We start with an 89-residue minibinder whose three helices sit against the strands and loops of its target, a DUF3168 domain-containing protein from Bacillales.

Here is the target: MIIQNKLASWNLQKAIYNRLSTDAALNEVIKGVFDNPNKDTPFPYVSIGEDTSTPFETKVTFGENITTVIHAWSRAEDGRREAKEILSLVMQALTKEPLEVEGFKPLQLSFLQSQVITDIDGVTQHGILRIRIYINN

And here is the starting design: GLTEADATALYGFLFPRWALLAGGRLPESEREYRKSEAQIRRVRSLIRRYRADPEGSADVLLSLEQVDRLERAVDEFAARLRAAREARR

This is the structural model for those sequences.
């Protein structure tokens, strides 16, 4: 083992992106998964938000406790329903099988909270999914 | 501190890039103005509660700089909203 004390954030983000961008059911509903959306990004779409990482100690290993936010964006007429559907499909995609994170061993993915809010523009429906991932080096 | 639902909402507002920062869509009707104003009030309330007890919101690991940036973006959007609403009068 040459590399120790490496951090999982980038490789985890990449694994999440790969899982969401290739899941058939999710991609029948969304236009894509975008890391840096802008005003021209086609709706509906998913984006992966910032994560935070803290160390955790177990009786056996050292690892990371990573909280990640996944966003869904809809401007459909029934946009709250569409955003809820997208969040459900995202959760199904993330949990259908263990994530494969290069160089790390994900231990557990936990649901923290989800909701759909009206965005600050008063019209866009914004689905928000917060998850927690425990991951070993 | 914030509840899980409020923490989730705060994270949602943290990344309104195309609405606030990238010059996205502005509200175009009285109904949309009212909804936007309600969300502005909600974000300001979340910021205030987070600043009052950041440790009580342990799952929300935001720097003061991130919170300040969000507040500034909300204030700028609120100013744009007021100007747009007044011009449509």
């Amino acid at each position: 083992m040459i590399i120790q004390n490496k951090l999982a954030s980038w490789n985890l983000q990449k694994a999440i992106y790969n899982r969401l961008s290739t899941d058939a059911a999710l991609n029948e509903v969304i236009k894509g998964v975008f890391d840096n959306p802008n005003k021209d990004t086609p709706f509906p779409y998913v984006s992966i938000g910032e994560d935070t990482s803290t160390p955790f100690e177990t009786k056996v290993t050292f690892g990371e406790n990573i909280t990640t936010v996944i966003h869904a964006w809809s401007r459909a007429e029934d946009g709250r329903r569409e955003a809820k559907e997208i969040l459900s499909l995202v959760m199904q995609a993330l949990t259908k099988e263990p994530l494969e994170v290069e160089g790390f061993k994900p231990l557990q993915l936990s649901f923290l909270q989800s909701q759909v809010i009206t965005d600050i523009d008063g019209v866009t429906q914004h689905g928000i999914l917060r998850i927690r991932i425990y991951i070993n080096n | 501190g914030l509840t899980e639902a409020d923490a989730t909402a705060l994270y949602g507002f943290l990344f309104p890039r195309w609405a606030l920062l990238a010059g996205g869509r502005l509200p175009e009707s009285e109904r949309e103005y009212r909804k936007s104003e309600a969300q502005i009030r909600r974000v300001r309330s979340l910021i205030r509660r987070y600043r009052a007890d950041p440790e009580g919101s342990a799952d929300v690991l935001l720097s003061l700089e991130q919170v300040d940036r969000l507040e500034r973006a909300v204030d700028e959007f609120a100013a744009r909203l007021r100007a747009a609403r007044e011009a449509r009068r």

The binder's first helix lies across the target's strands, with Thr8 against target Ile128 and Glu4 forming a salt bridge to target Arg130. All three helices gather around a target loop carrying Ile120, whose backbone makes a hydrogen bond with binder Ser36.

Every structure and outcome here comes from computation, with no assay behind it. A script makes swaps in the binder, and each variant is compared with the best design so far, the incumbent.

We begin with W18Y and A19L, in the first helix. Trp18 rests on target Asn38 and hydrogen-bonds to target Tyr45, while Ala19 grazes the Ile120 loop. It seems from the prediction that this variant binds about as strongly as the incumbent, so we keep the starting design. Tyr18 finds no steady partner and Leu19 only brushes target Pro37. Gains elsewhere, including a salt bridge from binder Arg17 to target Asp119, may offset the loss.

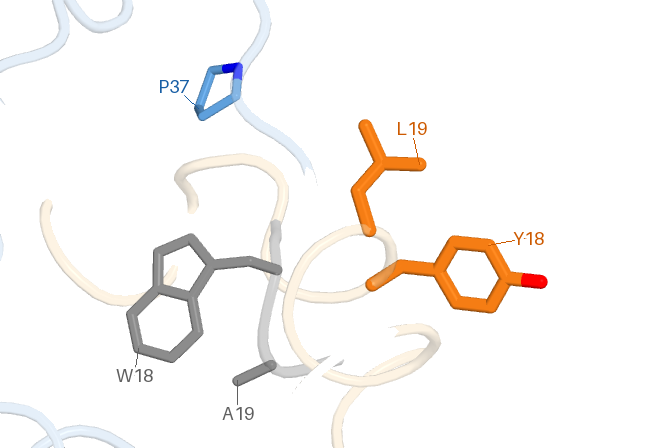
W18Y and A19L near target Pro37, with the old binder laid onto the new pose; old side chains are gray, new ones orange and target residues blue. Only one of the repeated predictions is pictured each time, with dashes for its possible hydrogen bonds; the text counts only contacts that most of the models share.

Next come P16G and Q39E. Pro16, in the first helix, has no lasting target contact, and Gln39, in the second, lies against target Thr118 and Ile120. Taken as a whole, the variant may well bind more tightly than the incumbent, as modelled, and both swaps carry forward. Gly16 skims target Trp73 and His126, Glu39 adds target Asp119, and binder Phe13 reaches Ile120, though some contacts elsewhere go. Removing a proline may relax the helix, but we cannot credit either swap separately.

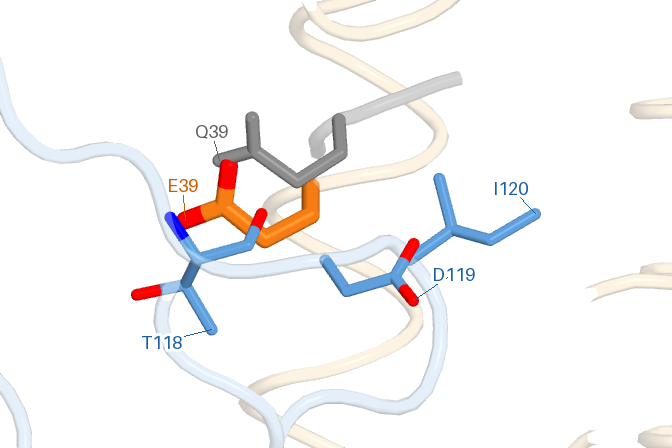
Q39E beside target Thr118, Asp119 and Ile120.

Now consider S36H, in the second helix. Ser36 hydrogen-bonds to the backbone of target Ile120 and sits against target Asp121. Introduced into the binder, S36H gives a predicted affinity that is severely compromised, and the incumbent stays. No reliable bound arrangement emerges. A serine hydroxyl can tuck close to a backbone, where a histidine ring probably has no room.

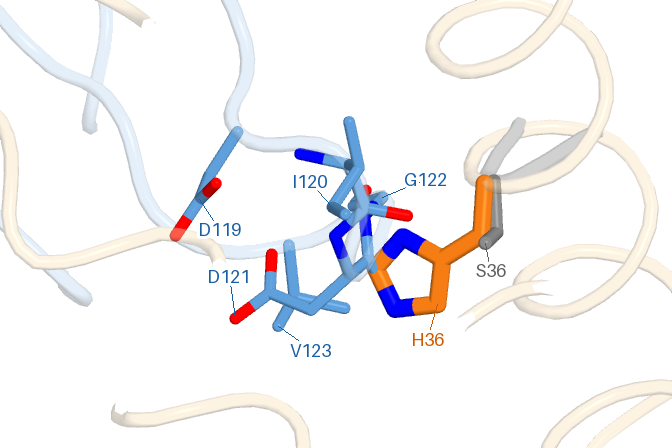
S36H laid onto the earlier pose, with target residues Asp119 through Val123.

Take Y11E with E39F. Tyr11, in the first helix, touches target Val69, while Glu39 lies along target Thr118, Asp119 and Ile120. The computed verdict is roughly affinity-neutral, so neither swap is kept. Glu11 forms a salt bridge with target Arg130, and Phe39 covers target Ile117, Asp119 and Ile120, while binder Thr8, Phe13 and Ser36 lose some packing. Gains and losses may cancel, and a negative charge at position 39 appears dispensable in this setting.

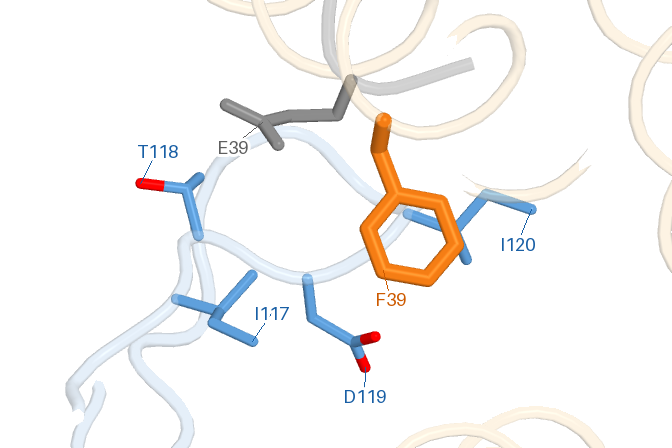
E39F with target Ile117, Thr118, Asp119 and Ile120.

R25Y and S36Y change a loop arginine that brushes target Arg75, Asp121 and Val123, and the serine bonded to the Ile120 backbone. Introduce them and what you get is a steep decline in predicted binding, so we keep neither. The variant cannot be placed with confidence. As with histidine, I suspect crowding at position 36, although R25Y may contribute.

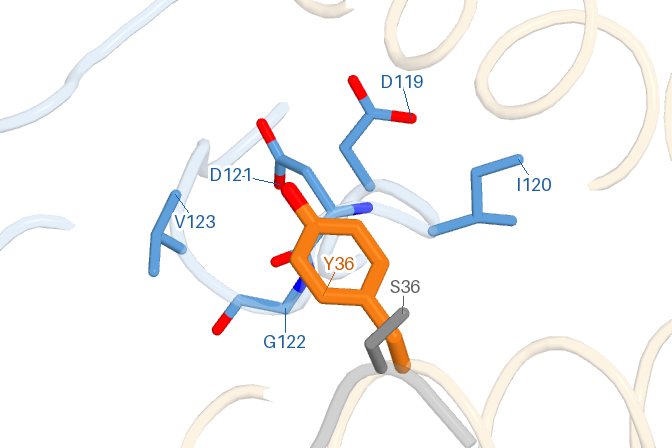
S36Y laid onto the earlier pose, beside target Asp119 through Val123.

The next variant combines E39D and F77I. Glu39 lines the target's Ile120 loop, and Phe77 reaches from the third helix to target Ile120 and Asp121. Against this target, the prediction is unfavorable, and the incumbent holds. The binder shifts, with Asp39 only grazing Ile120 and Ile77 making no steady contact. Both replacements are shorter, so they plausibly fall short of the loop.

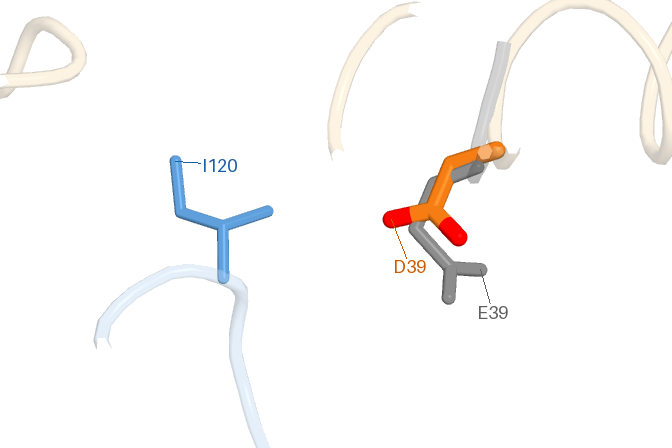
E39D near target Ile120, with the old binder laid onto the new pose.

Now we try E4W, F15D and D59N together. In the first helix, Glu4 pairs with target Arg130 and Phe15 leans on target Glu50; Asp59, in a binder loop, just reaches Arg130. It seems that this variant binds far less strongly in the model, and it is dropped. There is no trustworthy pose to inspect. Losing a salt bridge and bringing an acid near Glu50 are both plausible costs.

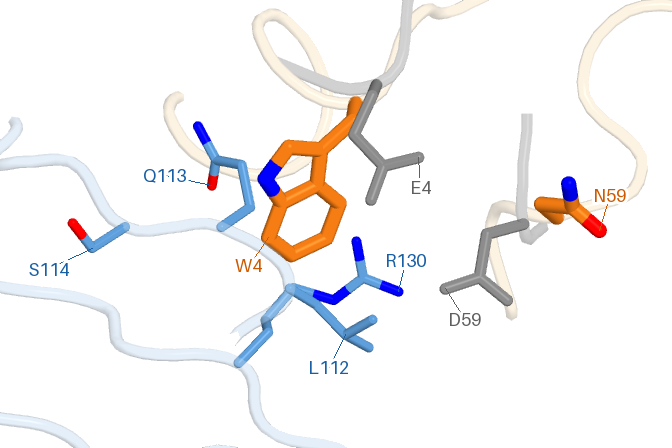
E4W and D59N laid onto the earlier pose, with target Leu112, Gln113, Ser114 and Arg130.

G16D and L21I alter light contacts: Gly16 skims target Trp73 and His126, and Leu21, in a binder loop, skims target Ile120. Taken together, the swaps may well loosen binding, according to the prediction, and neither is retained. Asp16 still brushes Trp73, while Ile21 has no steady partner. A carboxylate may be costly to shield from water here, but these small contact changes explain little.

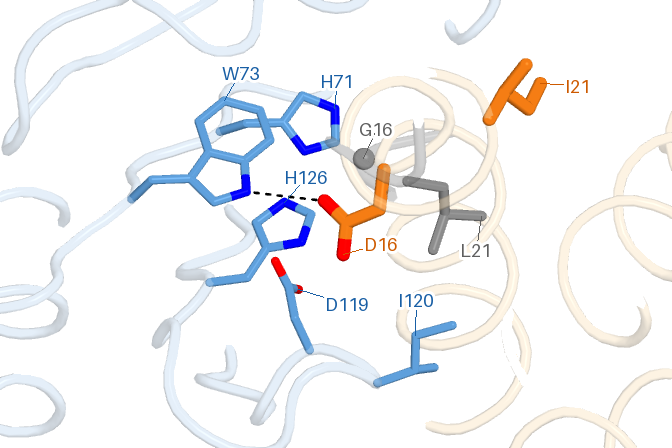
G16D and L21I with target His71, Trp73, Asp119, Ile120 and His126.

R42M changes a second-helix arginine that lightly touches target Gln115 and Ile117. Introduced into the binder, it gives a computed affinity that is compromised, so arginine stays. Met42 makes no lasting contact, and a salt bridge from binder Asp59 to target Arg132 returns without making up the difference. Arginine's reach or charge may matter more than its faint contacts suggest.

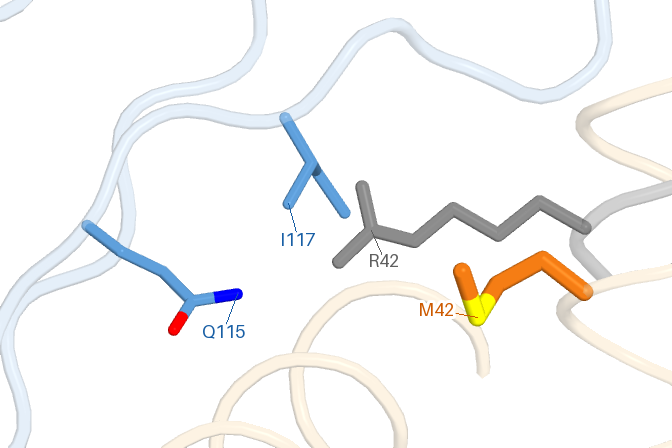
R42M beside target Gln115 and Ile117.

Back in the first helix, we have A9M and R17W. Ala9 grazes target Gln115 and Ile117, and Arg17 grazes target Trp73 and Asp119. The pair is predicted to be affinity-reducing and is set aside. Met9 does settle against Ile117, but Trp17 finds no steady partner, the binder moves, and its Phe13 loses target Ile120. The added bulk may nudge the helix out of place.

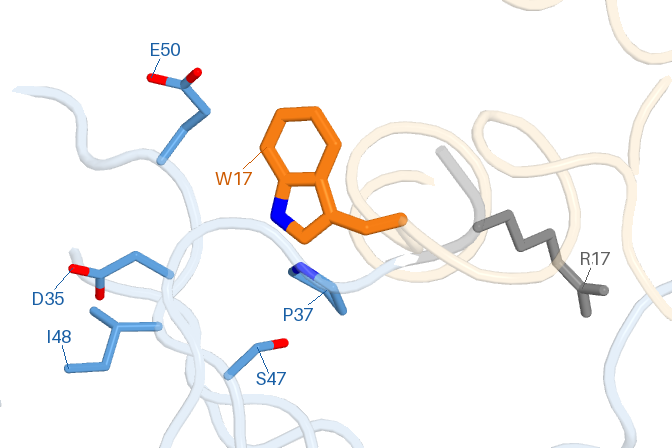
R17W with target Asp35, Pro37, Ser47, Ile48 and Glu50, the old binder laid onto the new pose.

E32G and E39R both fall in the second helix, where Glu32 rests on target Val123 and Glu39 on target Thr118 through Ile120. Introduce them and what you get is a large drop in expected binding, leaving the incumbent in place. No dependable pose comes back. Glycine removes the side chain that met Val123 and can loosen a helix, though we cannot separate that from the charge reversal at position 39.

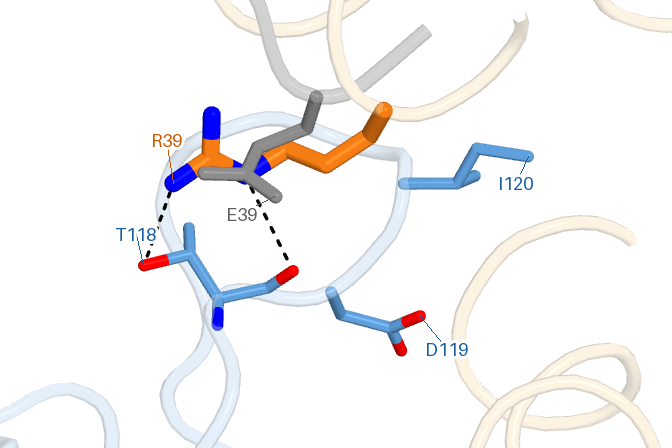
E39R with target Thr118, Asp119 and Ile120.

Then come A9L and E32F, replacing the alanine that brushes target Gln115 and Ile117 and the glutamate against target Val123. For this target, the computed effect is strongly unfavorable, and both are discarded. With the binder's placement uncertain, contacts cannot tell us why. Either larger side chain might crowd the interface.

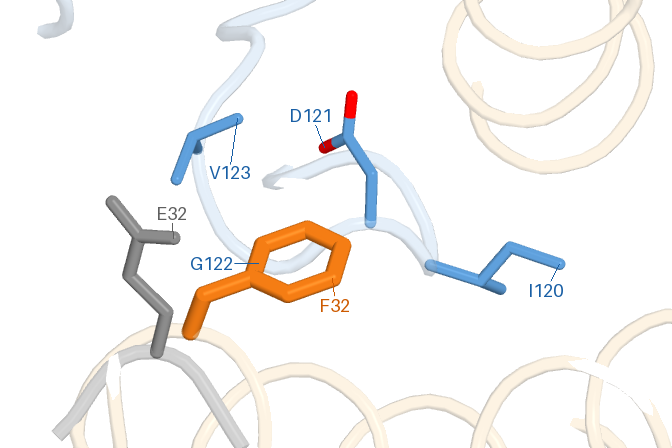
E32F laid onto the earlier pose, beside target Ile120 through Val123.

Consider F13I, E32L and E39L. Phe13, in the first helix, spans target Ile117 and Ile120, while the glutamates meet target Val123 and Thr118 through Ile120. It seems that predicted binding is much weaker than the incumbent's, so nothing carries forward. Again we have no convincing pose. Glycine, phenylalanine and leucine at position 32 all accompany large losses, which suggests that glutamate matters there, although each comes with other swaps.

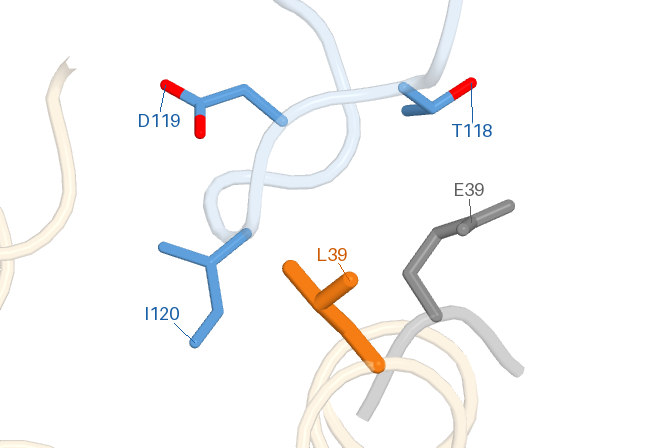
E39L beside target Thr118, Asp119 and Ile120.

Now W18Y and A19L return, on a binder carrying Gly16 and Glu39. Here neither Trp18 nor Ala19 has a steady target contact. Taken as a pair, the swaps may well tighten binding, the prediction says, and this variant becomes the incumbent. Tyr18 and Leu19 make no steady contact either, and binder Glu39 loses target Ile120, so the contacts do not explain the gain. The same pair was neutral earlier; perhaps its effect depends on the nearby proline being gone.

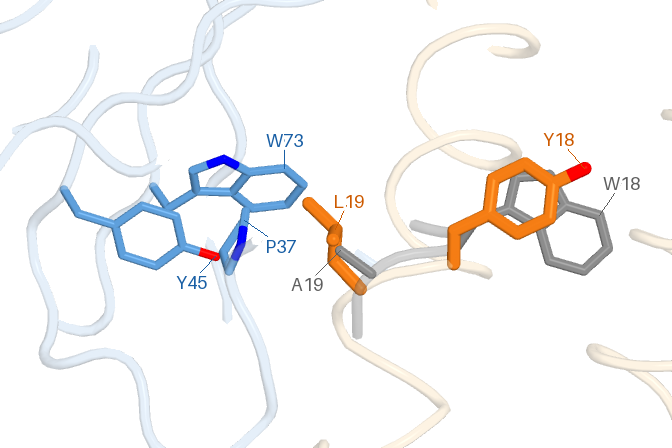
W18Y and A19L with target Pro37, Tyr45 and Trp73.

Next are F15Q and K35L. Phe15 now lies against target His71 and Trp73, and Lys35, in the second helix, against target Gly122. Introduced into the binder, they give a modelled affinity that is badly compromised, and we keep the incumbent. Neither new residue holds a contact, the pose shifts, and binder Thr8 loses its hydrogen bond to target Gln113. Releasing the strands and the loop at once may be too much.

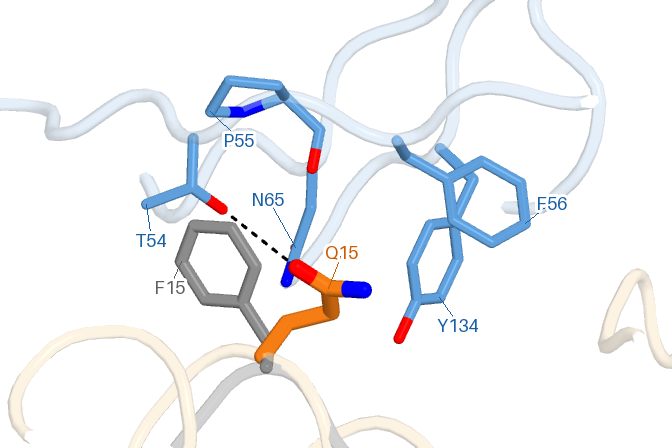
F15Q with target Thr54, Pro55, Phe56, Asn65 and Tyr134, the old binder laid onto the new pose.

Turn to G12W and F77M. Gly12, in the first helix, makes a backbone hydrogen bond to target His126, and Phe77 presses on target Ile120 and Asp121. The computed verdict is sharply affinity-reducing, so both stay as they were. The variant has no reliable placement. Glycine lets a helix approach a surface closely, and tryptophan probably blocks that approach; losing the ring at position 77 may add to the cost.

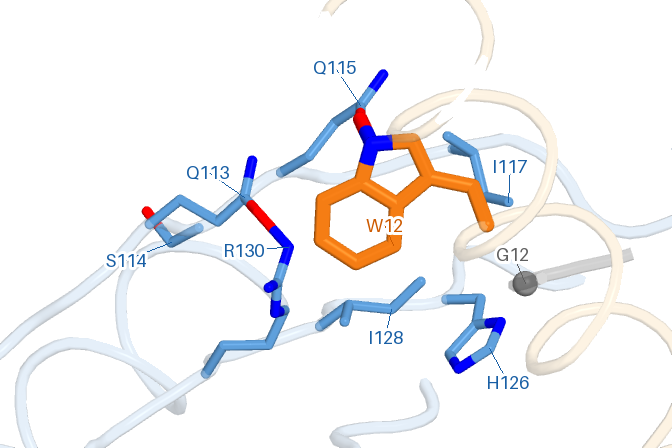
G12W among target Gln113, Gln115, Ile117, His126, Ile128 and Arg130.

F15T comes on its own, replacing the ring that lies against target His71 and Trp73. Introduce it and what you get is an improvement in predicted binding, and a new incumbent. Thr15 keeps the packing against His71, without that against Trp73. So an aromatic ring is unnecessary here, and a compact side chain may let the helix sit more comfortably on the strands.

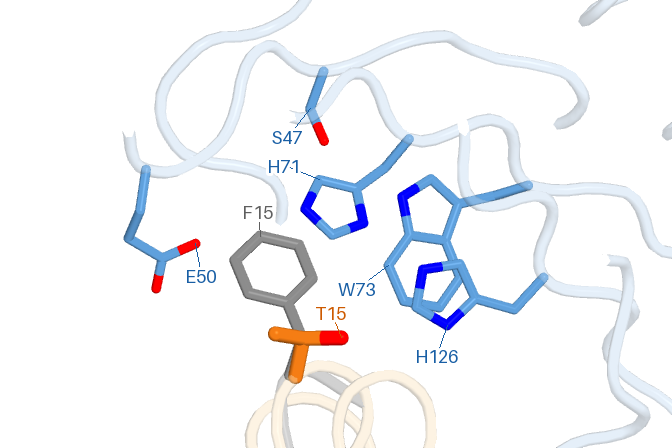
F15T with target Ser47, Glu50, His71, Trp73 and His126.

Now take T3S, Y11Q and K35R. Thr3, in the binder's opening loop, has no steady partner. Tyr11 hydrogen-bonds to target Glu50 and lies against it, Val69 and His71, while Lys35 meets target Gly122. Against this target, the prediction is favorable, and all three are kept. Ser3 remains free, Gln11 rests on Glu50, and Arg35 keeps Gly122 while adding packing and a hydrogen bond to target Thr118. That extra hold may outweigh the nearby positive charge of target Arg80 and the hydrogen bonds lost by binder Thr8 and Gly12, but no swap is tested separately.

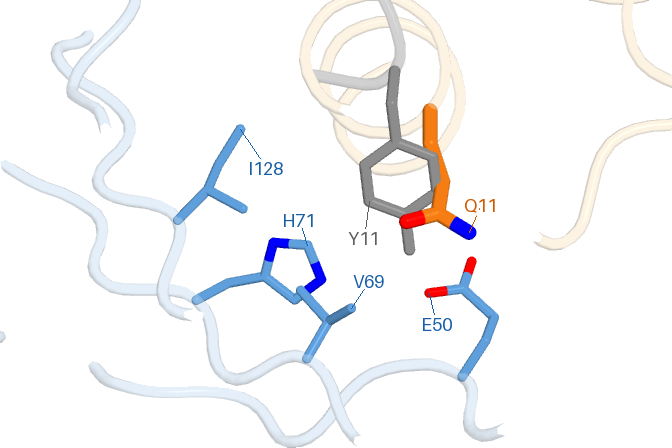
Y11Q beside target Glu50, Val69, His71 and Ile128.

That variant is the best overall. It carries T3S, Y11Q, F15T, P16G, W18Y, A19L, K35R and Q39E, and is predicted to bind far better than the start, with a confidently modelled interface.

Here is its sequence: GLSEADATALQGFLTGRYLLLAGGRLPESEREYRRSEAEIRRVRSLIRRYRADPEGSADVLLSLEQVDRLERAVDEFAARLRAAREARR

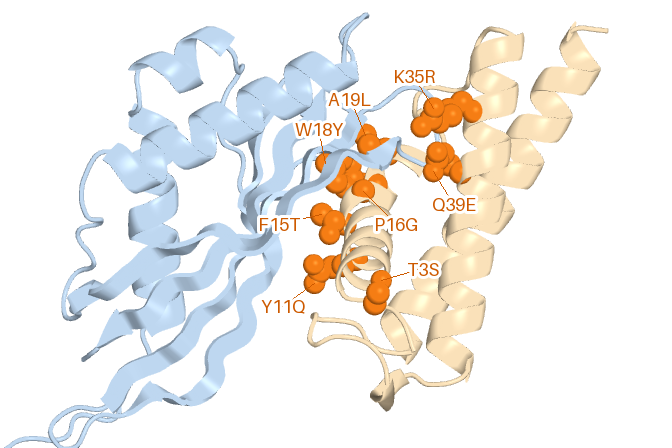
The final complex, with the target pale blue, the binder pale orange and side chains that differ from the start as orange spheres.

So what does this target want? The predictions favor a hydrophobic cradle for its Ile120, built from binder Phe13, Leu20, Ile40, Val43 and Phe77, with a small serine at position 36 bonding to the loop's backbone. Around that cradle they favor long polar side chains: Glu32 against target Val123, Arg35 and Glu39 against target Thr118, and arginine over methionine at position 42.

Across the strands, they favor an acid at binder position 4 facing target Arg130, Thr8 against target Ile128, and compact residues at positions 12, 15 and 16. Threonine at 15 is the only gain traced to a single swap. In the final model, binder Tyr18 also hydrogen-bonds to target Tyr45, and Leu19 offers a hydrophobic surface to target Trp73 and Thr124.

What the predictions disfavor most clearly is a bulky ring at binder position 36. With less certainty, because the swaps come in combinations, they argue against bulk at 9 or 12, an acid at 15 or 16, and replacing Glu32 or Phe77. The favored binder keeps its first helix close to the strands and its hold on the Ile120 loop intact.